# A nanobody against the response regulator NarL

The starting design is a nanobody that sits against a helical patch and neighbouring loops of its target, the bacterial nitrate/nitrite response regulator protein NarL.

Target sequence: MATRPGSIDELTPREMDVLRLLGQGLPNRQIAARLDINERTVKYHVSAILAKLEASNRTEAIMRAIERGLITLEG

Starting nanobody: EVQLVESGGGLVQPGGSLRLSCAASDYISNFPILGWYRQAPGKGREFVAAIFRGDNTDYADSVKGRFTISRDNSKNTVYLQMNSLRAEDTAVYYCAAATGGRNSRVYWGQGTQVTVSS

In silico complex, binder last:
Amino acid sequence: MATRPGSIDELTPREMDVLRLLGQGLPNRQIAARLDINERTVKYHVSAILAKLEASNRTEAIMRAIERGLITLEG
Amino acid sequence: EVQLVESGGGLVQPGGSLRLSCAASDYISNFPILGWYRQAPGKGREFVAAIFRGDNTDYADSVKGRFTISRDNSKNTVYLQMNSLRAEDTAVYYCAAATGGRNSRVYWGQGTQVTVSS
Repeated sequence: MATRPGSIDELTPREMDVLRLLGQGLPNRQIAARLDINERTVKYHVSAILAKLEASNRTEAIMRAIERGLITLEG
Repeated sequence: EVQLVESGGGLVQPGGSLRLSCAASDYISNFPILGWYRQAPGKGREFVAAIFRGDNTDYADSVKGRFTISRDNSKNTVYLQMNSLRAEDTAVYYCAAATGGRNSRVYWGQGTQVTVSS
């Protein structure tokens, strides 16, 4: 079944973990270290997040997620 | 409440440069993300550039190498240096600030017009 544009209900728990770390401004290498996975796996998650949030880059995805109330940033 | 006020827009010839400024009503060092977006008439708001608390930056592909985001915490100001301007850069440019904490949100300025025309 085709996913609906802009739906966050399509993000997996791991994709949510990655998205929160993206919101801290961490490069993929540091995200990989924090989650104890390889950087290639982080890149795959970022690509999926971009597609699901219909964002052209990681920062647009983060900002859309904040505006939609899907994540919060560290204060 | 956070207030953001953009300035520095104007009319410029293709190939020209402009520097936009965004003054914030709160310490900009407190925001995890500061950024610039733009909106041409009849189009949606498009990401341009962002600077994170740790000074990492990100840019839309269409502006990489031509635009530079920076900040001066002592002046509570975010800048967008725009070089090699093109007609497609014509838009209202908005400053954005994302707050942290339990109730993260994005604040937007009122915008400043940039027009690139021969």

Numbering is sequential along each chain, not by an antibody scheme. The binder's I33, Y37 and V106 gather around target M63, while its F47, A50, F52 and D58 meet target T59. In CDR3, binder G101 and S104 hydrogen-bond to the backbone of target L73, near the chain's end. All structures and binding outcomes here are predictions, with no experimental measurements behind them. Every swap is in the binder, and each round starts from the running best.

1. Is binding up, down or flat after G to A at position 100 and S to T at position 104? Up, in the prediction. Binder T104 keeps serine's hydrogen bond to the target L73 backbone and extends its packing from target T72 to I66 and L73. A100, like the glycine, only grazes the target. Threonine's extra methyl may fill a nonpolar gap, but neither swap is tested alone. Both enter the running best.

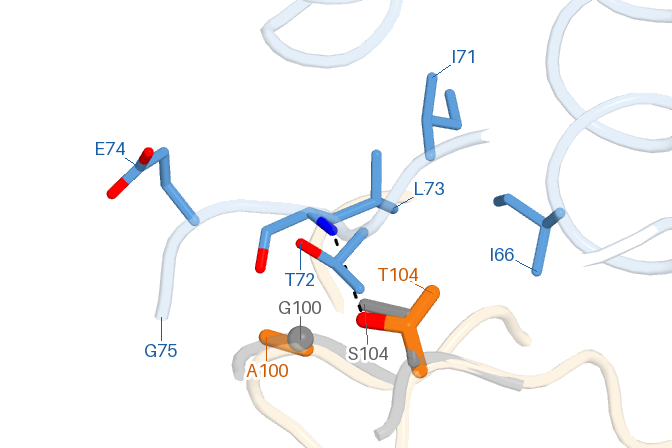
S to T at position 104 and G to A at position 100, with old side chains gray, new ones orange, and target residues including I66, T72 and L73 blue. Only one of the repeated predictions is pictured each time, with dashes for its possible hydrogen bonds; some don't hold up in repeat predictions, and the text doesn't count them.

2. Do T to V at position 104 and V to M at position 106 leave affinity intact? No, predicted affinity drops sharply, and the binder has no reliable placement. Valine lacks the hydroxyl that probably bonds to the target L73 backbone, and methionine may be too long for the spot against target M63, I66 and E67.

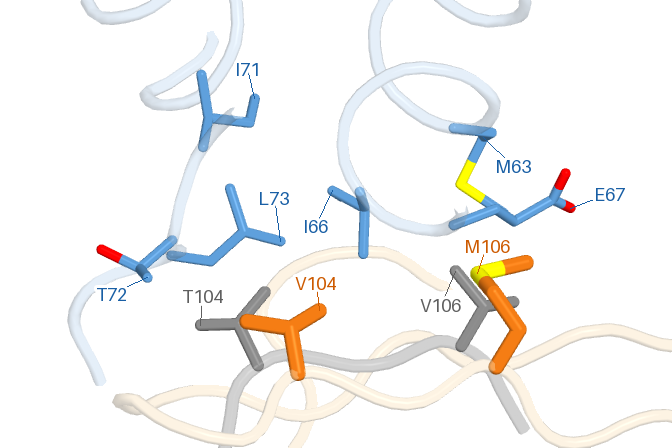
T to V at position 104 and V to M at position 106, beside target M63, I66 and L73.

3. Will the variant with F to P at position 52 and G to S at position 54 bind worse? No, it is predicted to bind better, and both CDR2 swaps are kept. F52 lies against target G25 and I62, whereas proline just brushes target T59; position 54 has no lasting contact either way. Binder I33 shifts from target L73 to T59, and binder F47 from target T59 to E60. Binder D58 gains packing against target N57, while binder N56 loses its bond to target G25. The benefit may come from this reseating.

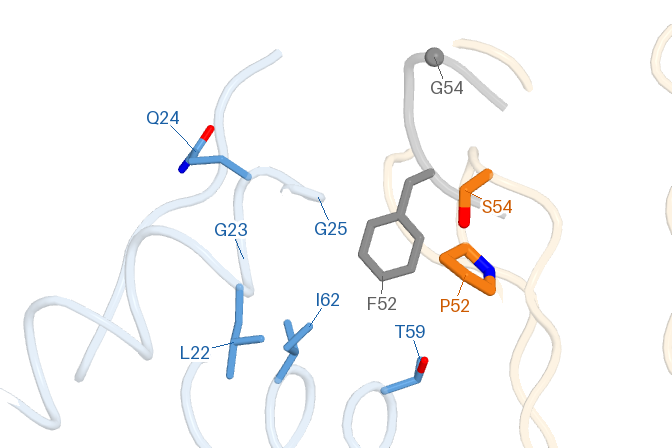
F to P at position 52 and G to S at position 54, with target G25, T59 and I62.

4. Do N to R at position 30, P to K at position 32, T to S at position 104 and V to I at position 106 raise, lower or preserve binding? They lower predicted binding greatly. Position 30 stays out of contact, I106 keeps valine's partners, and K32 adds a hydrogen bond to the target E74 backbone. S104 gives up packing against target I66 and L73, a plausible but unproven cause.

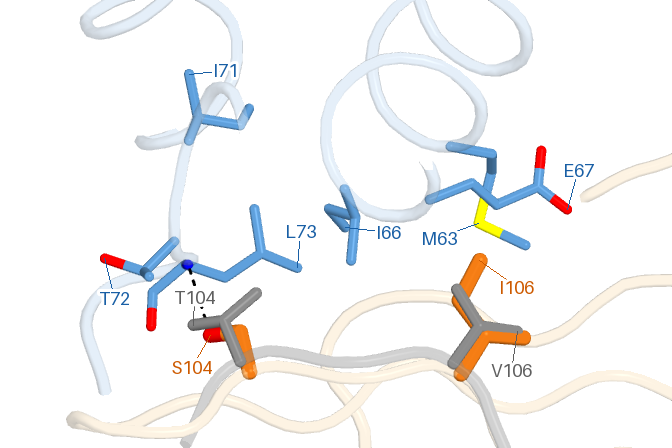
T to S at position 104 and V to I at position 106, near target M63, I66 and L73.

5. Is the binder tighter or looser with P to D at position 52, D to G at position 55, A to S at position 100 and T to S at position 104? Much looser, as modelled. Position 52 loses its light touch on target T59, and position 55 remains uninvolved. S100 still meets target L73, but S104 sheds packing against target I66 and L73. Serines may suit this greasy surface poorly.

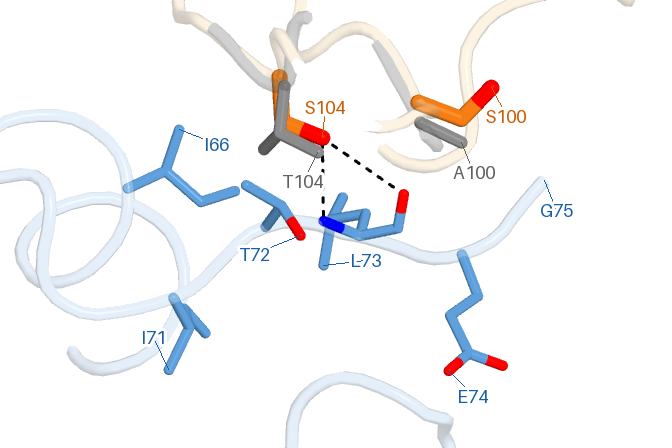
T to S at position 104 and A to S at position 100, with target I66, T72 and L73.

6. Should P to L at position 52, D to W at position 58, A to V at position 100 and T to M at position 104 go forward? No; they seem to undermine predicted binding severely, leaving no dependable pose. Tryptophan cannot reproduce the carboxylate with which D58 bonds to target T59, and methionine lacks T104's hydroxyl. Lost hydrogen bonds and added bulk could both contribute.

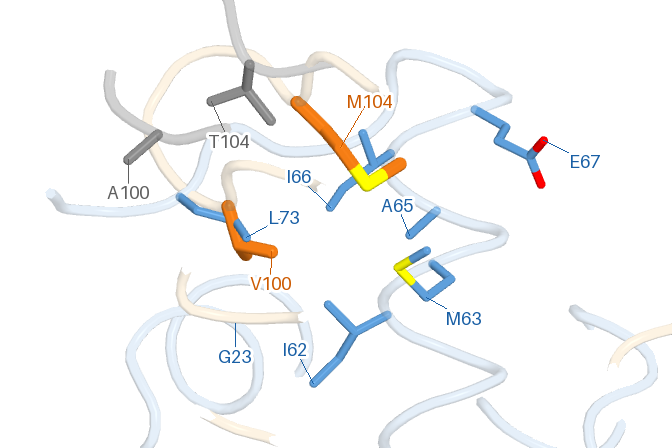
T to M at position 104 and A to V at position 100, overlaid on the earlier pose near target I62, I66 and L73.

7. Does binding go up, go down or stay flat after R to K at position 53 and D to Y at position 58? Far down, by prediction, with the binder's position uncertain. In the running best, R53 bonds to the target G75 backbone, and D58 to both backbone and side chain of target T59. That threonine lies near the start of a helix, where a small acidic partner probably fits better than an aromatic ring.

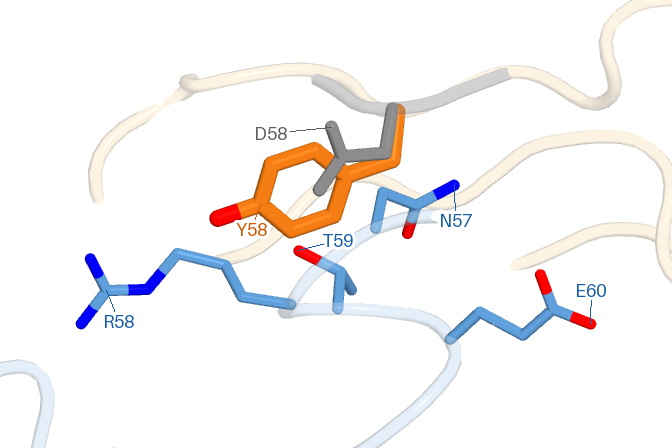
D to Y at position 58, laid onto the earlier pose beside target N57, R58, T59 and E60.

8. Does affinity survive A to G at position 100 and T to S at position 104? No, computed affinity falls steeply. A100 now rests against target L73, which glycine hardly reaches. S104 keeps the hydrogen bond but loses packing against target I66 and L73. This reversal of round 1 supports the two methyl groups as a pair, without separating them.

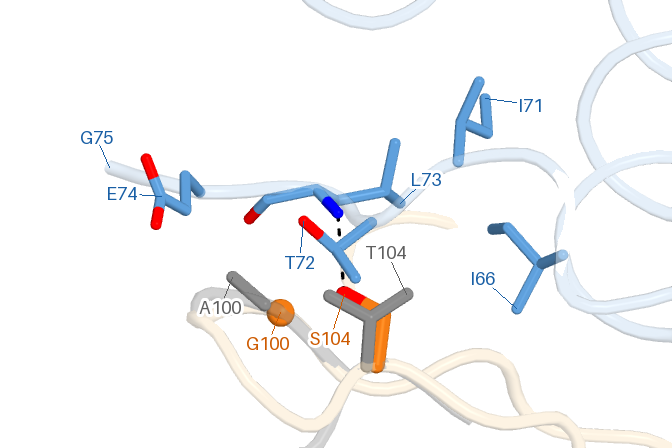
T to S at position 104 and A to G at position 100, near target I66, T72 and L73.

9. Is the variant with Y to F at position 59 and G to R at position 101 going to bind worse? Yes, far worse in the prediction, and no trustworthy pose emerges. Binder Y59 only skims target N57, whereas G101 pairs backbone to backbone with target L73. That pairing may need a loop shape that glycine adopts easily.

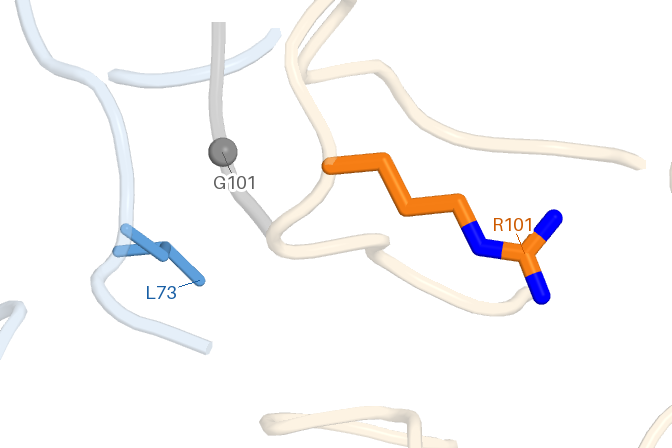
G to R at position 101, superimposed on the earlier pose beside target L73.

10. Is binding raised, lowered or preserved by P to R at position 32, R to Q at position 53, A to F at position 98 and A to L at position 100? Predicted binding is greatly lowered, and the new contacts are unclear. Binder P32 and A100 lie against target L73, with A98 close by, so larger side chains may crowd it. R53's bond to target G75 is also at risk.

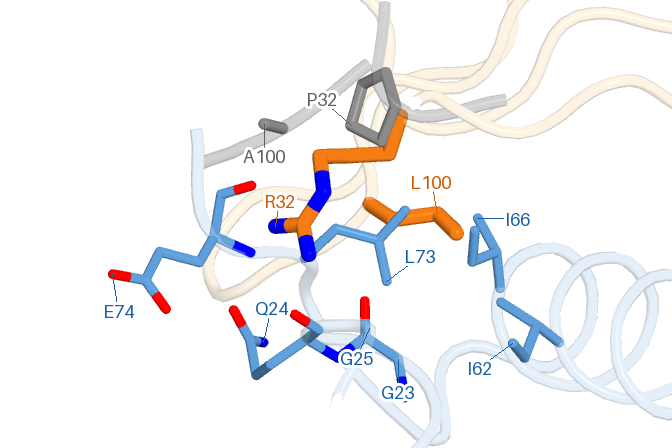
A to L at position 100 and P to R at position 32, overlaid on the earlier pose near target G25, I66 and L73.

11. Relative to the running best, do R to S at position 53 and R to Y at position 105 make a tighter or looser binder? A far looser one is predicted, without a reliable placement. Serine is probably too short to replace R53's bond to the target G75 backbone. R105 only brushes target I66, though its swap may matter too.

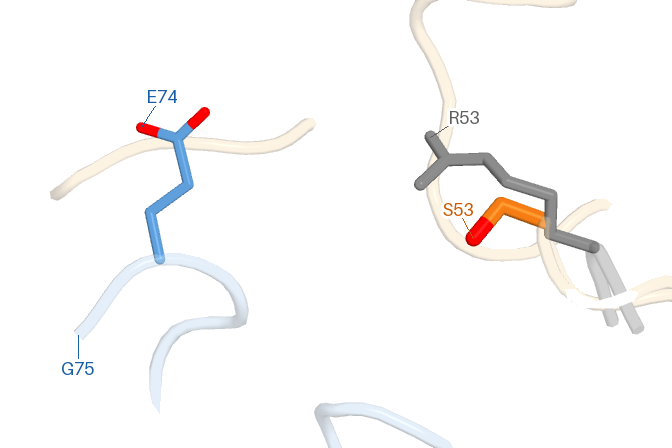
R to S at position 53, with target E74 and G75.

12. Should P to Y at position 52, R to I at position 53, A to P at position 98 and G to L at position 101 be kept? No; modelled binding suffers badly, and the pose is unresolved. The swaps replace the binder's hydrogen-bonding partners for target G75 and L73 at positions 53 and 101. Proline may also distort CDR3, so no single cause stands out.

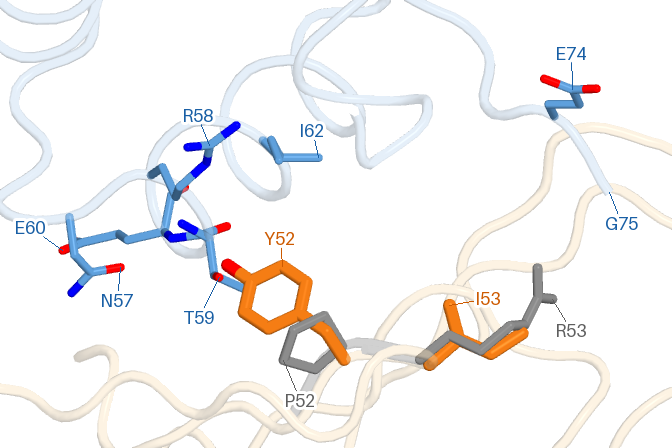
P to Y at position 52 and R to I at position 53, placed on the earlier pose with target T59, I62 and G75.

13. Which way does binding move after S to Y at position 29, D to G at position 55, A to S at position 100 and T to S at position 104? Sharply down, as computed. Positions 29 and 55 make no lasting contact. S100 stays against target L73 and binder I33 joins it there, but S104 again loses packing against target I66 and L73, a loss shared with rounds 4, 5 and 8.

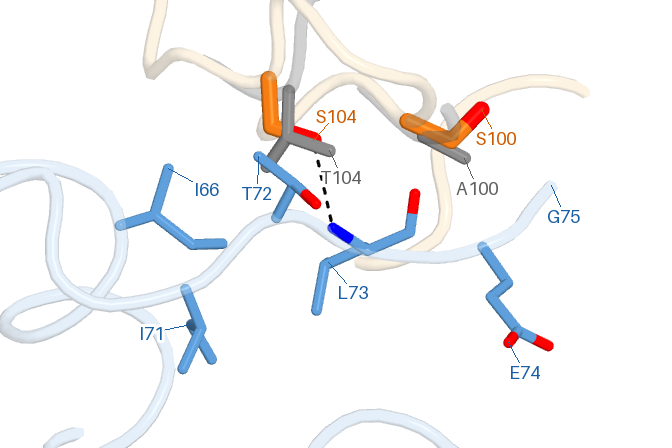
T to S at position 104 and A to S at position 100, beside target I66, T72 and L73.

14. Is affinity intact after P to G at position 52, D to G at position 58, G to N at position 101 and V to A at position 106? No, predicted affinity plunges, and the binder cannot be placed with confidence. Glycine removes the side chain that bonds to target T59, alanine offers less surface to target M63 and I66, and asparagine may disturb the pairing with target L73.

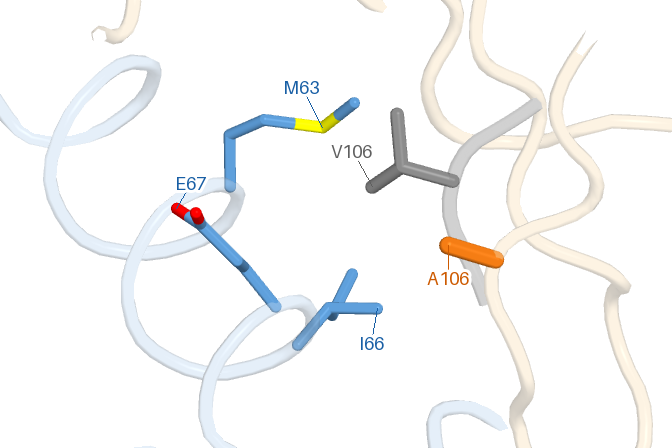
V to A at position 106, with target M63, I66 and E67.

15. Will P to Q at position 32, S to L at position 54, D to G at position 55 and V to I at position 106 make binding worse? No, predicted binding improves, and all four join the running best. Q32 still meets target L73, L54 newly grazes target Q24 and G25, and G55 makes no lasting contact. I106 covers target M63, I66 and E67 as valine does, perhaps more fully, while binder A50 loses its packing against target T59. These contacts do not clearly explain the gain.

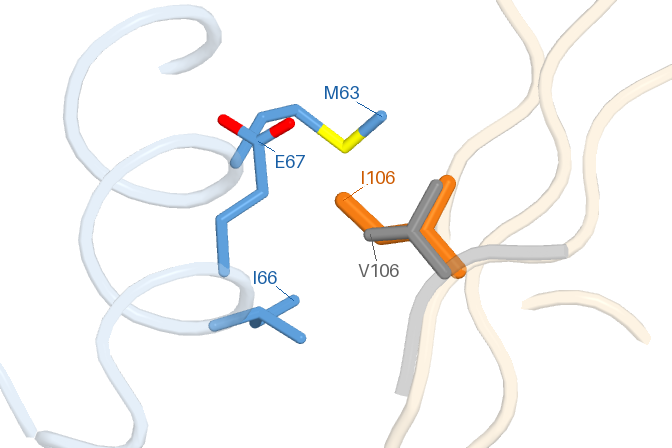
V to I at position 106, beside target M63, I66 and E67.

16. Do T to F at position 99 and R to F at position 105 raise, lower or preserve binding? They lower it, in the prediction. T99 lightly touches target L73 and R105 target I66, but neither new ring finds a steady partner. Binder G101 also loses its backbone bond to target L73, suggesting that CDR3 shifts.

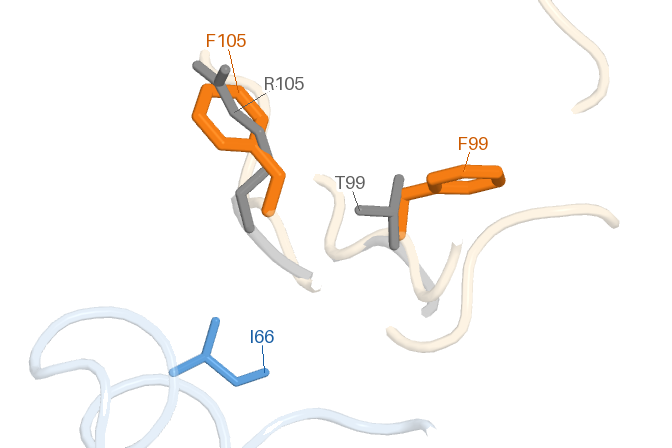
T to F at position 99 and R to F at position 105, with target I66.

17. Is binding tighter or looser with I to T at position 33, A to G at position 50, N to K at position 56 and A to G at position 100? It is expected to be much looser. In CDR1, I33 spans target T59, I62 and M63, while threonine keeps only M63. G100 hardly reaches target L73, and positions 50 and 56 still just skim target T59. Binder F47 gains packing there, apparently too little to offset the lost nonpolar contact.

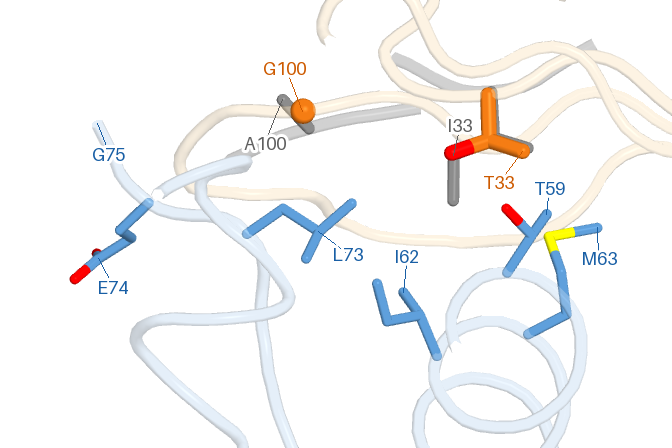
I to T at position 33 and A to G at position 100, near target T59, I62, M63 and L73.

18. Should D to S at position 58 and R to K at position 105 be carried forward? No; they appear to weaken predicted binding greatly, leaving the pose in doubt. Lysine retains the charge at a position that scarcely meets target I66. Suspicion therefore falls on serine, which is shorter than aspartate, uncharged and unlikely to make both bonds to target T59.

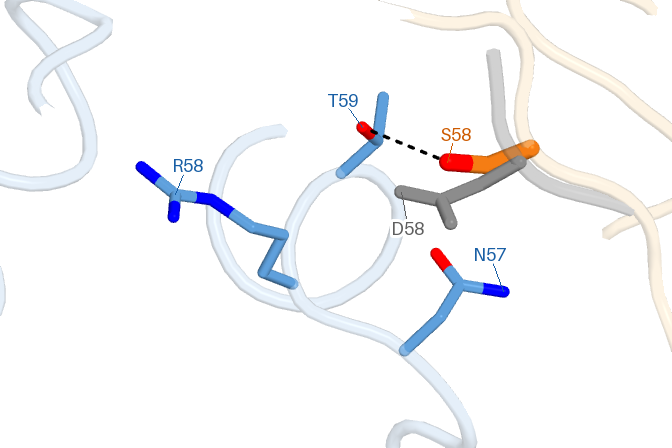
D to S at position 58, with target N57, R58 and T59.

19. Is binding up, down or flat after Q to R at position 32 and D to L at position 58? Far down, as modelled, with no dependable placement. Leucine resembles aspartate in shape, but its side chain cannot hydrogen-bond to target T59. Arginine may also fit poorly where Q32 meets target L73.

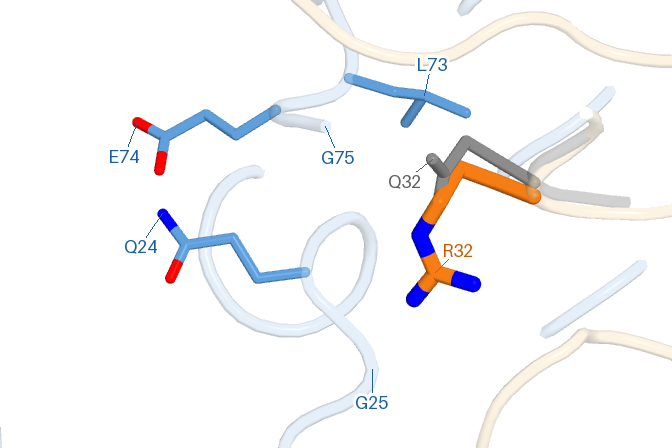
Q to R at position 32, laid onto the earlier pose near target G25, L73 and E74.

The best design overall comes from round 15, carries the swaps of rounds 1, 3 and 15, and is predicted to bind far better than the start.

Final nanobody: EVQLVESGGGLVQPGGSLRLSCAASDYISNFQILGWYRQAPGKGREFVAAIPRLGNTDYADSVKGRFTISRDNSKNTVYLQMNSLRAEDTAVYYCAAATAGRNTRIYWGQGTQVTVSS

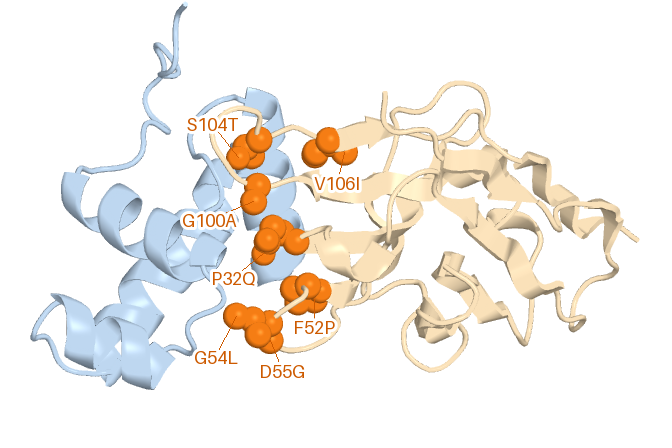
The whole final complex, with the target pale blue, the binder pale orange and side chains that differ from the start as orange spheres.

Against this target, the predictions favor two polar anchors with nonpolar packing between them. One anchor is binder D58, bonded twice to target T59. The other is CDR3, where G101 and T104 bond to the target L73 backbone, while A100 rests against that leucine and T104 against target I66 and T72. Between them, binder I33, Y37 and I106 surround target M63, and binder F47 lies against target N57 and E60.

The favored side chains are thus aspartate at binder position 58, alanine at 100, glycine at 101, threonine at 104 and branched hydrophobic residues at 33 and 106, with proline at 52 also part of an improving pair. Binder R53 seems worth keeping, since every variant without it fares far worse, although its hydrogen bond is not among the final contacts. The predictions argue against replacing the anchors, trimming the nonpolar contacts or crowding target L73 with bulky residues. Because every round combines swaps, each preference for a single position remains an inference.